The target, a DUF1508 domain-containing protein from Cupriavidus: MLNLNTRTLFESLMYKDRHLKFDVVERTYGDWCWTYTIDGRTTFSSHGNSYPTRELAAIDAMDEALLRIDKNPV

The starting nanobody (VHH): EVQLVESGGRLVRTGGSLRLSCAASGFTSSIRVYGWFRQAPGKEREVVAAISAKADATWHADSVKGRFTISRDNAKNTVYLQMNSLKPEDTAVYYCAAVGIDRATGRLETYWGQGTQVTVSS

In silico complex, binder last:
């Protein structure tokens, strides 16, 4: 189990030789959303989805990114 | 469509330990993230820990890091919060939350439990 610190949660990390950069933004009070970019090229977003906290948004972004990289084998 | 039931909250002495459980039921396969929140008297609800339902990731707030540990057992659809070295300032109602896709709306929703009271005495 990866144990993320606050810094990793809201910055970037390397996972299986892919670079992930996360951005978590509060649109209005209590309404958080995210994007992440793989290798500086492909960006994914939470679209219209909403999270009650920064941390829940960040963990969900991480979850999607790691699972996406795992499903795209070499 | 997801129901969460917390249990395990009780009165404990300073320095004690307690494990909270959050049992999830309903359409749990679409849950992406679980979180433990707490709300102390006169304070806003705050997140203390979060865990991915499927990926290998956890997070803990600085105020509980090293003392509290979030974990999950996916076979039981249950999330835990192990609380050690408890202090009076940990006194609060603890809530479990889950974020997942709701089948009725097709949207990502947040589900909340009813809460469980933890009281830490001097």
């Amino acid at each position: 189990m990866l144990n993320l610190n606050t810094r990793t949660l809201f910055e970037s990390l390397m996972y299986k030789d892919r670079h992930l950069k996360f951005d978590v933004v509060e649109r209005t009070y209590g309404d958080w959303c995210w994007t992440y970019t793989i290798d500086g090229r492909t960006t994914f977003s939470s679209h219209g989805n909403s999270y009650p906290t920064r941390e829940l948004a960040a963990i969900d972004a991480m979850d999607e990114a790691l699972l996406r990289i795992d499903k795209n084998p070499v | 469509e997801v129901q969460l039931v917390e249990s395990g909250g009780r009165l404990v002495r300073t320095g004690g330990s307690l494990r909270l459980s959050c049992a999830a039921s309903g359409f749990t396969s679409s849950i992406r993230v679980y979180g433990w929140f707490r709300q102390a008297p006169g304070k806003e609800r705050e997140v203390v820990a979060a865990i991915s339902a499927k990926a290998d990731a956890t997070w803990h707030a600085d105020s509980v890091k090293g003392r509290f540990t979030i974990s999950r057992d996916n076979a039981k659809n249950t999330v835990y919060l192990q609380m050690n070295s408890l202090k009076p300032e940990d006194t609060a109602v603890y809530y479990c939350a889950a974020v997942g896709i709701d089948r009725a709306t097709g949207r990502l929703e947040t589900y909340w439990g009813q809460g469980t009271q933890v009281t830490v005495s001097s």

The site centered on a target helix carrying hydrophobic L56 and I59 among acidic E55, D60 and D63. The nanobody also reached the target's preceding loop, around Y51, and its N-terminal segment. Numbering runs sequentially along each chain, without an antibody scheme, and all mutations are in the binder. Every structure and effect here was computed, not measured. Each variant was compared with the parent sequence, meaning the best design up to that point.

D56G removed a CDR2 aspartate that lay against target M1 and hydrogen-bonded to the backbone of target M1 and L2. Computed binding went up sharply, and D56G entered the parent sequence. Glycine itself made little contact, but binder K54 now reached target D63 and L67, and binder A57 met target I59. Glycine's flexibility may have let the loop settle against the helix, and losing a negative charge near target D63 may also have helped.

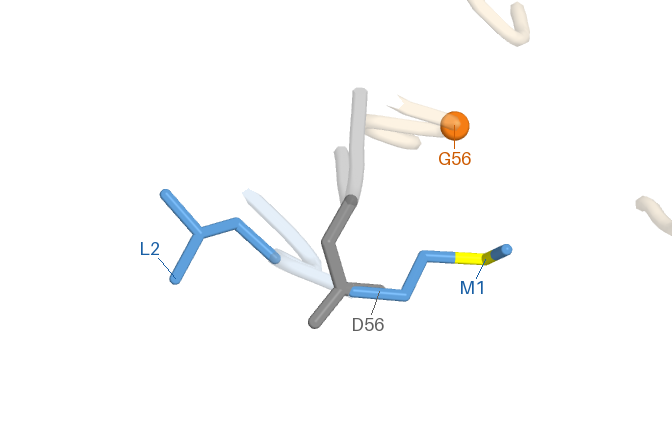
D56G beside target M1 and L2, with the old side chain in gray, the new residue in orange and the target in blue. These views use one predicted model apiece and draw its polar contacts as dashes; only those that persist from model to model count as bonds in the text.

A50I enlarged a CDR2 alanine that only grazed target L56 and I59. The modelled interface deteriorated badly. Isoleucine contacted both, plus target E55, but binder A55 and A57 lost contacts with the helix. The extra bulk probably propped CDR2 away from the target.

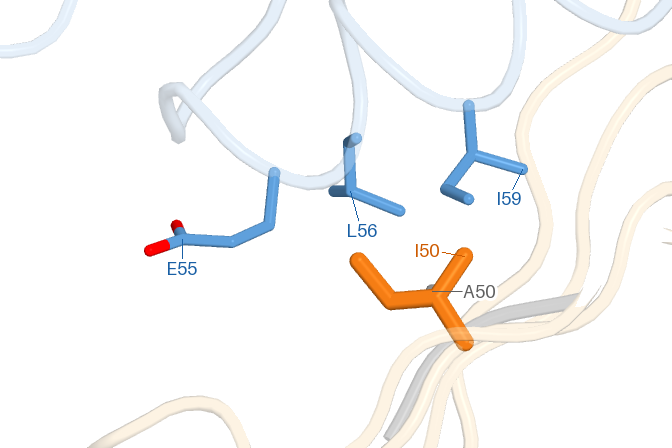
A50I with target E55, L56 and I59.

V99D put an acid in place of the CDR3 valine resting against target Y51. It was predicted to destabilize the complex severely. No reliable binding arrangement emerged, so the explanation is tentative: a carboxylate is costly to pull out of water and bury against an aromatic ring.

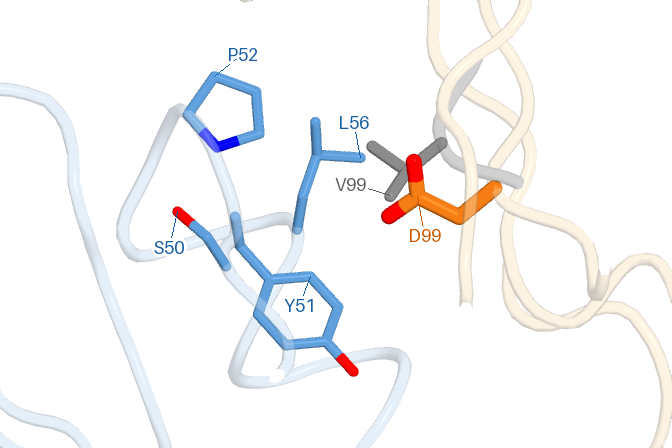
V99D near target Y51, P52 and L56.

G35M+T58L changed a CDR1 glycine lying close to target L56 and a CDR2 threonine that hydrogen-bonded to target L2, N3 and L4. Computed binding fell steeply. The nanobody could not be placed with confidence, and either larger side chain could have been responsible.

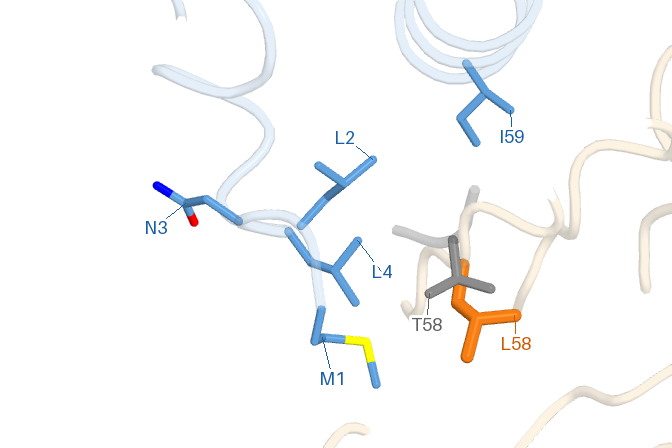
T58L beside target M1 through L4 and I59.

W59S removed the CDR2 tryptophan that touched target N5, L9 and E55 and hydrogen-bonded to target T6. The modelled interface became much worse. Serine reached only target I59, and neighboring binder T58 lost hydrogen bonds. The broad indole ring had apparently bridged the target's N-terminal segment and helix, a gap too wide for serine.

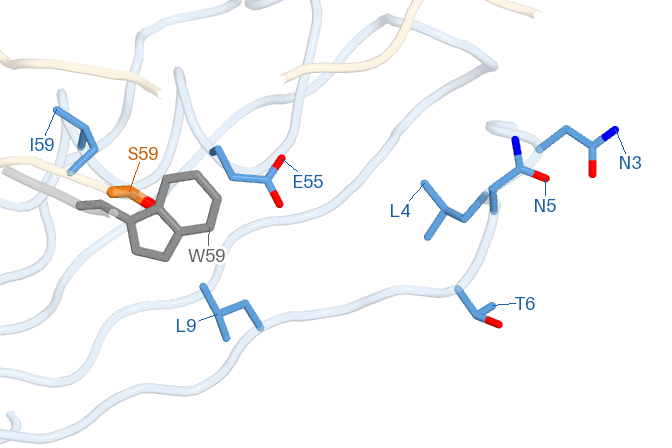
W59S among target N5, T6, L9, E55 and I59.

G35I placed a branched side chain on the CDR1 glycine that skimmed target L56. This was predicted to destabilize the complex greatly, leaving no dependable structure to inspect. Glycine may leave room for the target helix, which would also fit the result of the variant containing G35M.

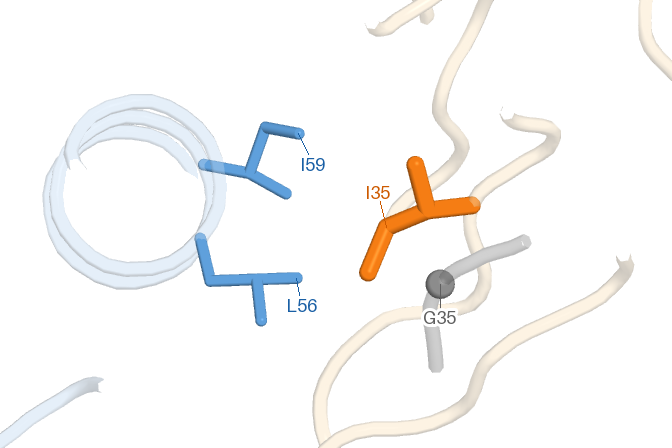
G35I near target L56 and I59.

K54F+W59I replaced the CDR2 lysine touching target D63 and L67, along with the tryptophan between target L9 and E55. Computed binding went down. Phenylalanine kept the lysine's partners, while isoleucine touched much of the target's N-terminal segment but lost the target E55 contact and T6 hydrogen bond. Binder R32 and V33 also lost helix contacts. The missing indole was a plausible cause, though it was not isolated.

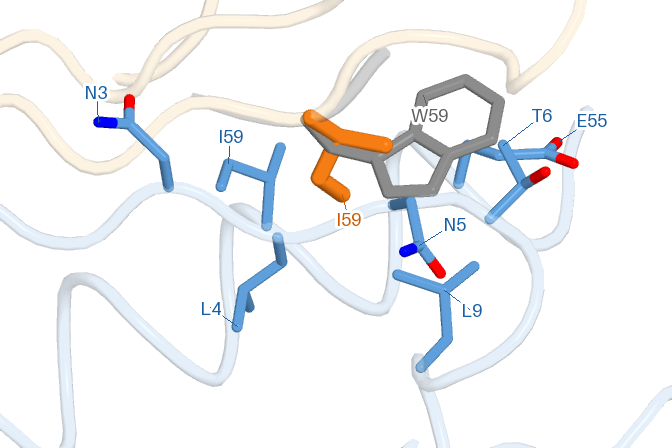
W59I with target L4, N5, T6, L9, E55 and I59.

I51R+W59E introduced charges at a CDR2 isoleucine that brushed target I59 and at the tryptophan contacting target L9 and E55. The modelled interface deteriorated severely, and the nanobody's placement became uncertain. Glutamate may have been repelled by target E55, while arginine may have disturbed a position that usually faces into the nanobody's core.

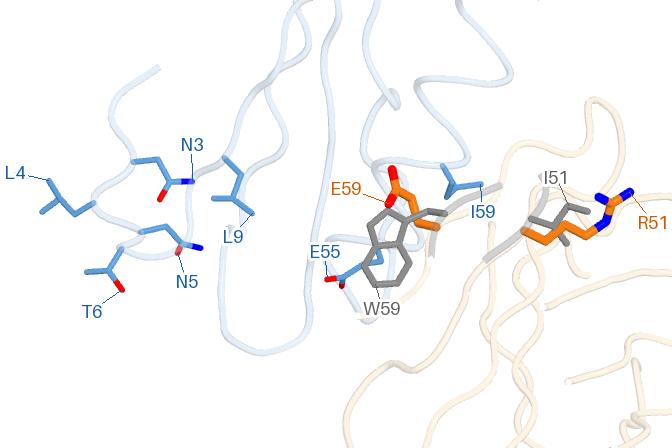
I51R+W59E near target L9, E55 and I59.

S52N+T58L altered two hydrogen-bonding CDR2 residues: the serine paired with target D63 and the threonine running alongside target L2 through L4. Computed binding dropped a long way. Asparagine still bonded to target D63, but leucine lost the threonine's backbone pairing, and binder K54 and A55 lost helix contacts. Together the mutations seem to have shifted the loop.

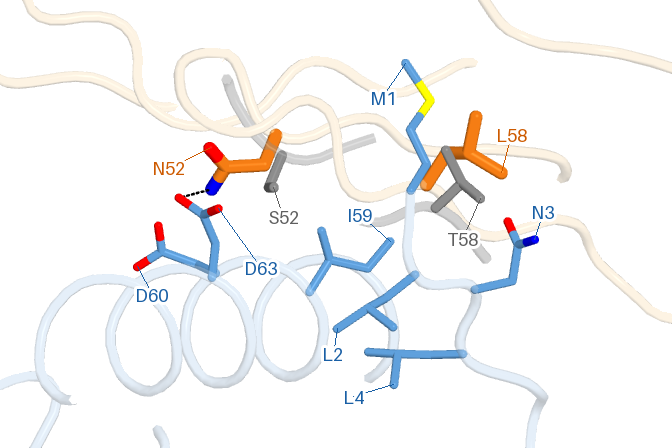
S52N+T58L with target L2, N3, L4 and D63.

T58V exchanged that threonine, bonded to target L2, N3 and L4, for a nonpolar residue of similar shape. Computed binding was essentially unchanged, and the parent sequence stayed. Valine lost the hydrogen bond to target N3 but touched target M1 and N3 and preserved the backbone pairing. Both residues branch at the beta carbon and favor an extended backbone, which may have mattered more than the hydroxyl.

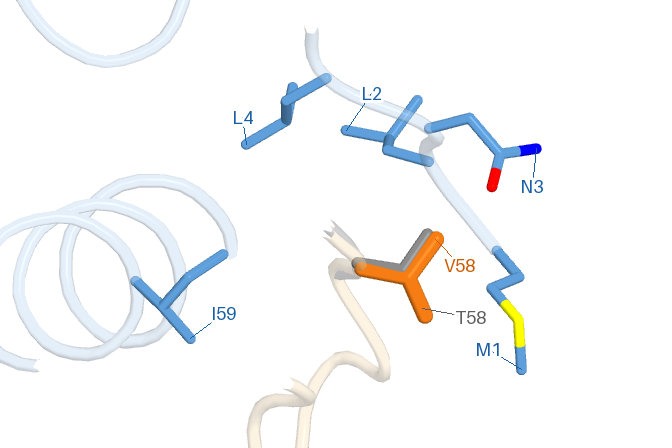
T58V alongside target M1 through L4.

S52A+A57V trimmed the serine bonded to target D63 and enlarged the CDR2 alanine touching target I59. The modelled interface held about level, so neither mutation was kept. Binder position 52 lost its hydrogen bond, while valine reached target L2, L4, I59 and M62. A loss and a gain may have cancelled, or both may have been small.

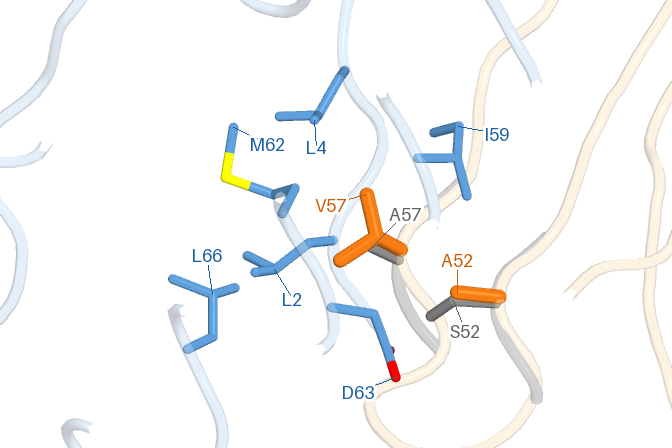
S52A+A57V with target L2, L4, I59, M62 and D63.

I51M+A55L changed the isoleucine at the fringe of target I59 and a CDR2 alanine sitting against target D63, L66 and L67. The pair was predicted to stabilize the complex and was carried forward. Methionine made only marginal contact, while leucine kept the alanine's partners and its backbone hydrogen bond to target D63. Fuller coverage of the two target leucines is a reasonable explanation, although this pair alone could not show which mutation mattered.

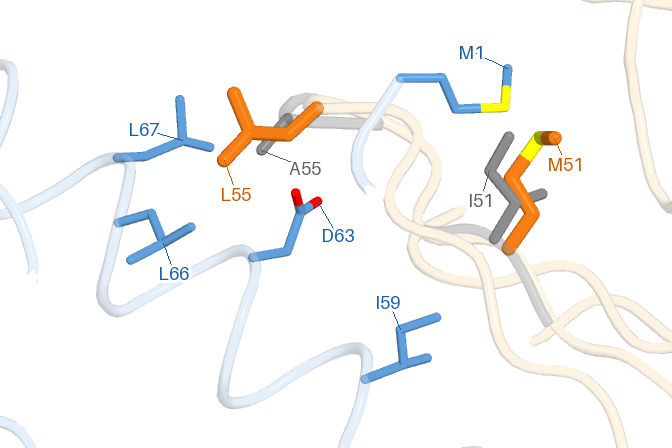
I51M+A55L with target M1, I59, D63, L66 and L67.

G56D+L108R restored aspartate at the glycine near target M1, L2 and D63, and replaced the CDR3 leucine contacting target N49 and Y51. Computed binding went down. Arginine kept the leucine's contacts and added salt bridges to target D60 and E64, but binder V47, A50 and S52 lost packing against the helix. Given the earlier D56G result, the aspartate probably outweighed anything the arginine offered.

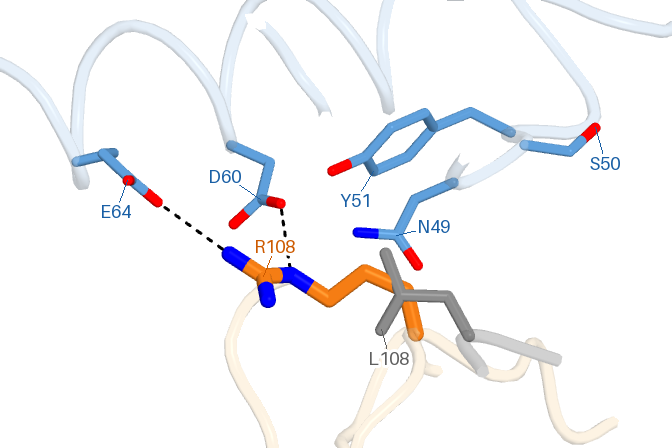
L108R with target N49, Y51, D60 and E64.

S30G+A57L changed a CDR1 serine with no lasting target contact and the alanine against target I59. The modelled interface improved, and both mutations joined the parent sequence. Glycine stayed out of contact, whereas leucine spread across target I59, M62, D63 and L66, although binder K54 lost its backbone hydrogen bond. Filling this largely hydrophobic patch likely helped, but an indirect contribution from S30G could not be excluded.

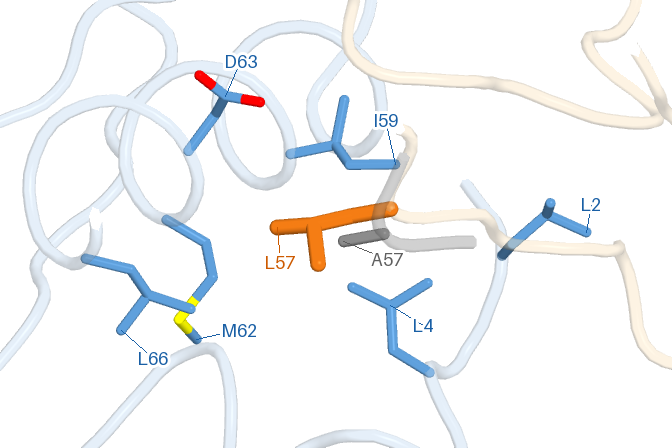
A57L against target I59, M62, D63 and L66.

L55Y put an aromatic ring where the binder's leucine met target D63, L66 and L67. Computed binding hardly moved, and leucine was retained. Tyrosine kept those contacts and added hydrogen bonds to target D70 and the backbone of target L66. Such bonds may bring little net benefit when they merely replace bonds to water.

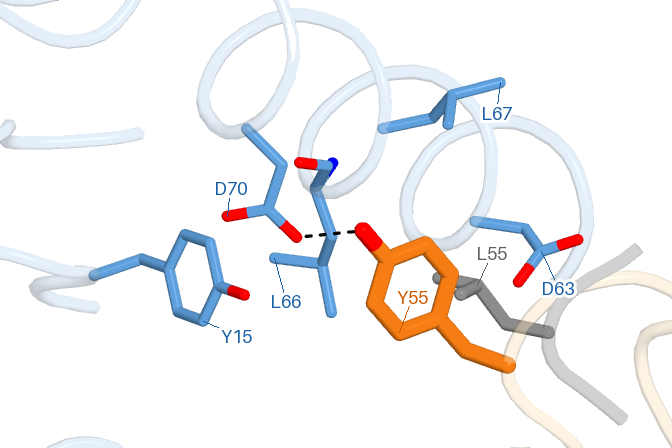
L55Y with target D63, L66, L67 and D70.

L55K+L57W replaced both CDR2 leucines, which together covered target I59, M62, D63, L66 and L67. The combination was predicted to destabilize the complex. Lysine kept its position's contacts and formed a salt bridge with target D70, but tryptophan lost touch with target I59 and D63. The ring may have been too large to sit where leucine did, or lysine may have suited the target leucines less well.

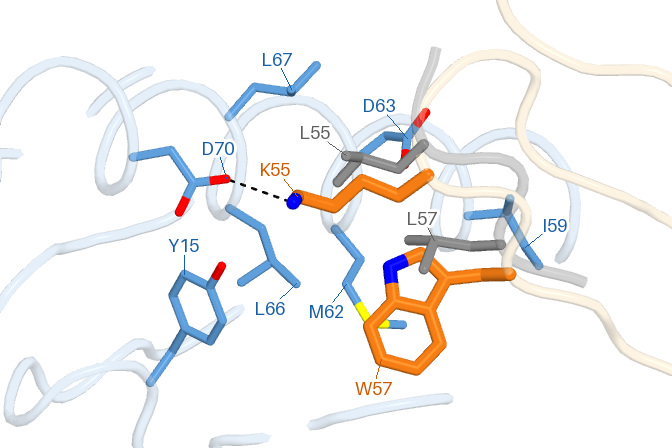
L55K+L57W with target I59, M62, D63, L66, L67 and D70.

L57Q+L108I changed the leucine on target I59, M62, D63 and L66, and the CDR3 leucine on target N49 and Y51. The modelled interface deteriorated. Isoleucine preserved the CDR3 contacts, while glutamine hydrogen-bonded to target D63 but no longer reached target L66. A polar amide on a hydrophobic patch seems the likelier cause, though the two mutations were not separated.

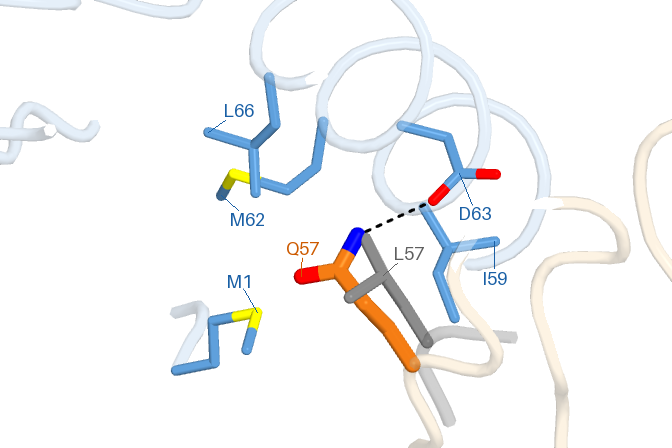
L57Q near target M1, I59, M62, D63 and L66.

A50F introduced a ring at the alanine that now rested against target I59. Computed binding went down sharply. Phenylalanine contacted target E55 and L56 instead, while binder F37 lost target T53 and L56, and binder V33 lost target D60. As with A50I, a large residue here appeared to push its neighbors off the target.

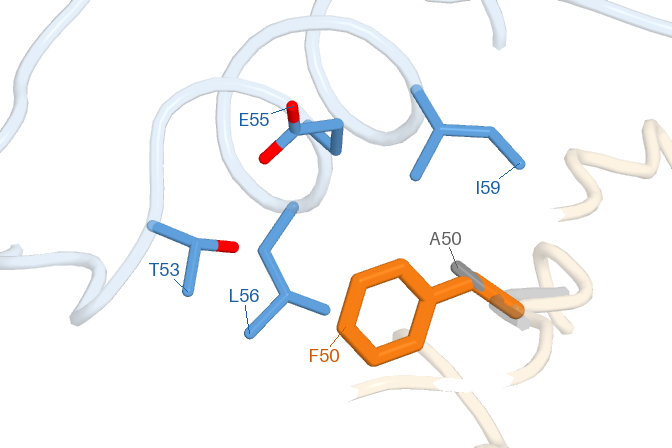
A50F with target T53, E55, L56 and I59.

M51I+A104S restored isoleucine at the methionine grazing target I59 and changed a CDR3 alanine with no persistent target contact. The predicted stability of the complex stayed about the same, and the parent sequence was kept. Neither residue gained contacts. This suggests that A55L had supplied most of the benefit of I51M+A55L.

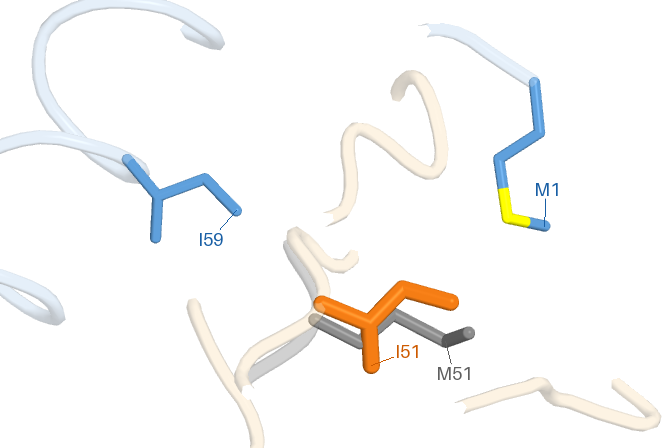
M51I near target M1 and I59.

The best design overall was S30G+I51M+A55L+D56G+A57L, with computed binding far above that of the start.

Its sequence: EVQLVESGGRLVRTGGSLRLSCAASGFTSGIRVYGWFRQAPGKEREVVAAMSAKLGLTWHADSVKGRFTISRDNAKNTVYLQMNSLKPEDTAVYYCAAVGIDRATGRLETYWGQGTQVTVSS

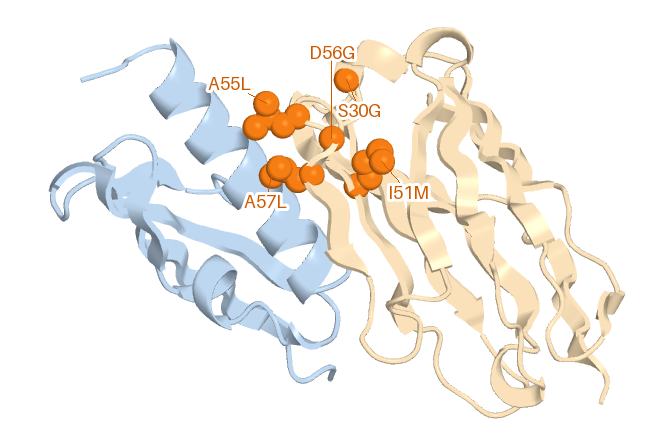
The whole final complex, with the target in pale blue, the binder in pale orange and side chains that differ from the start as orange spheres.

For this target, the predictions favored a CDR2 lying close against the helix. That meant glycine rather than aspartate at binder position 56, the clearest single gain, flanked by leucines at 55 and 57 covering target I59, M62, L66 and L67. Tyrosine served about equally well at 55, whereas variants with tryptophan or glutamine at 57 fared worse. The models also preferred tryptophan at binder position 59 and a beta-branched residue, threonine or valine, at 58.

Around that loop, binder V33 and F37 covered target L56, while binder V99 and L108 gave target Y51 nonpolar partners. Binder R32 formed a salt bridge with target D60, and binder S52 hydrogen-bonded to target D63. Of these binder residues, only V99 was tested alone, so the others' importance rests mainly on modelled contacts.

The predictions argued against bulk at binder positions 35 and 50, where glycine and alanine seemed to leave room for the helix, and against aspartate at 99. Variants that added salt bridges to the target's acidic residues brought no net computed gain. What the models favored was a close fit: small residues where the helix came nearest, and medium-sized hydrophobic side chains over its nonpolar face.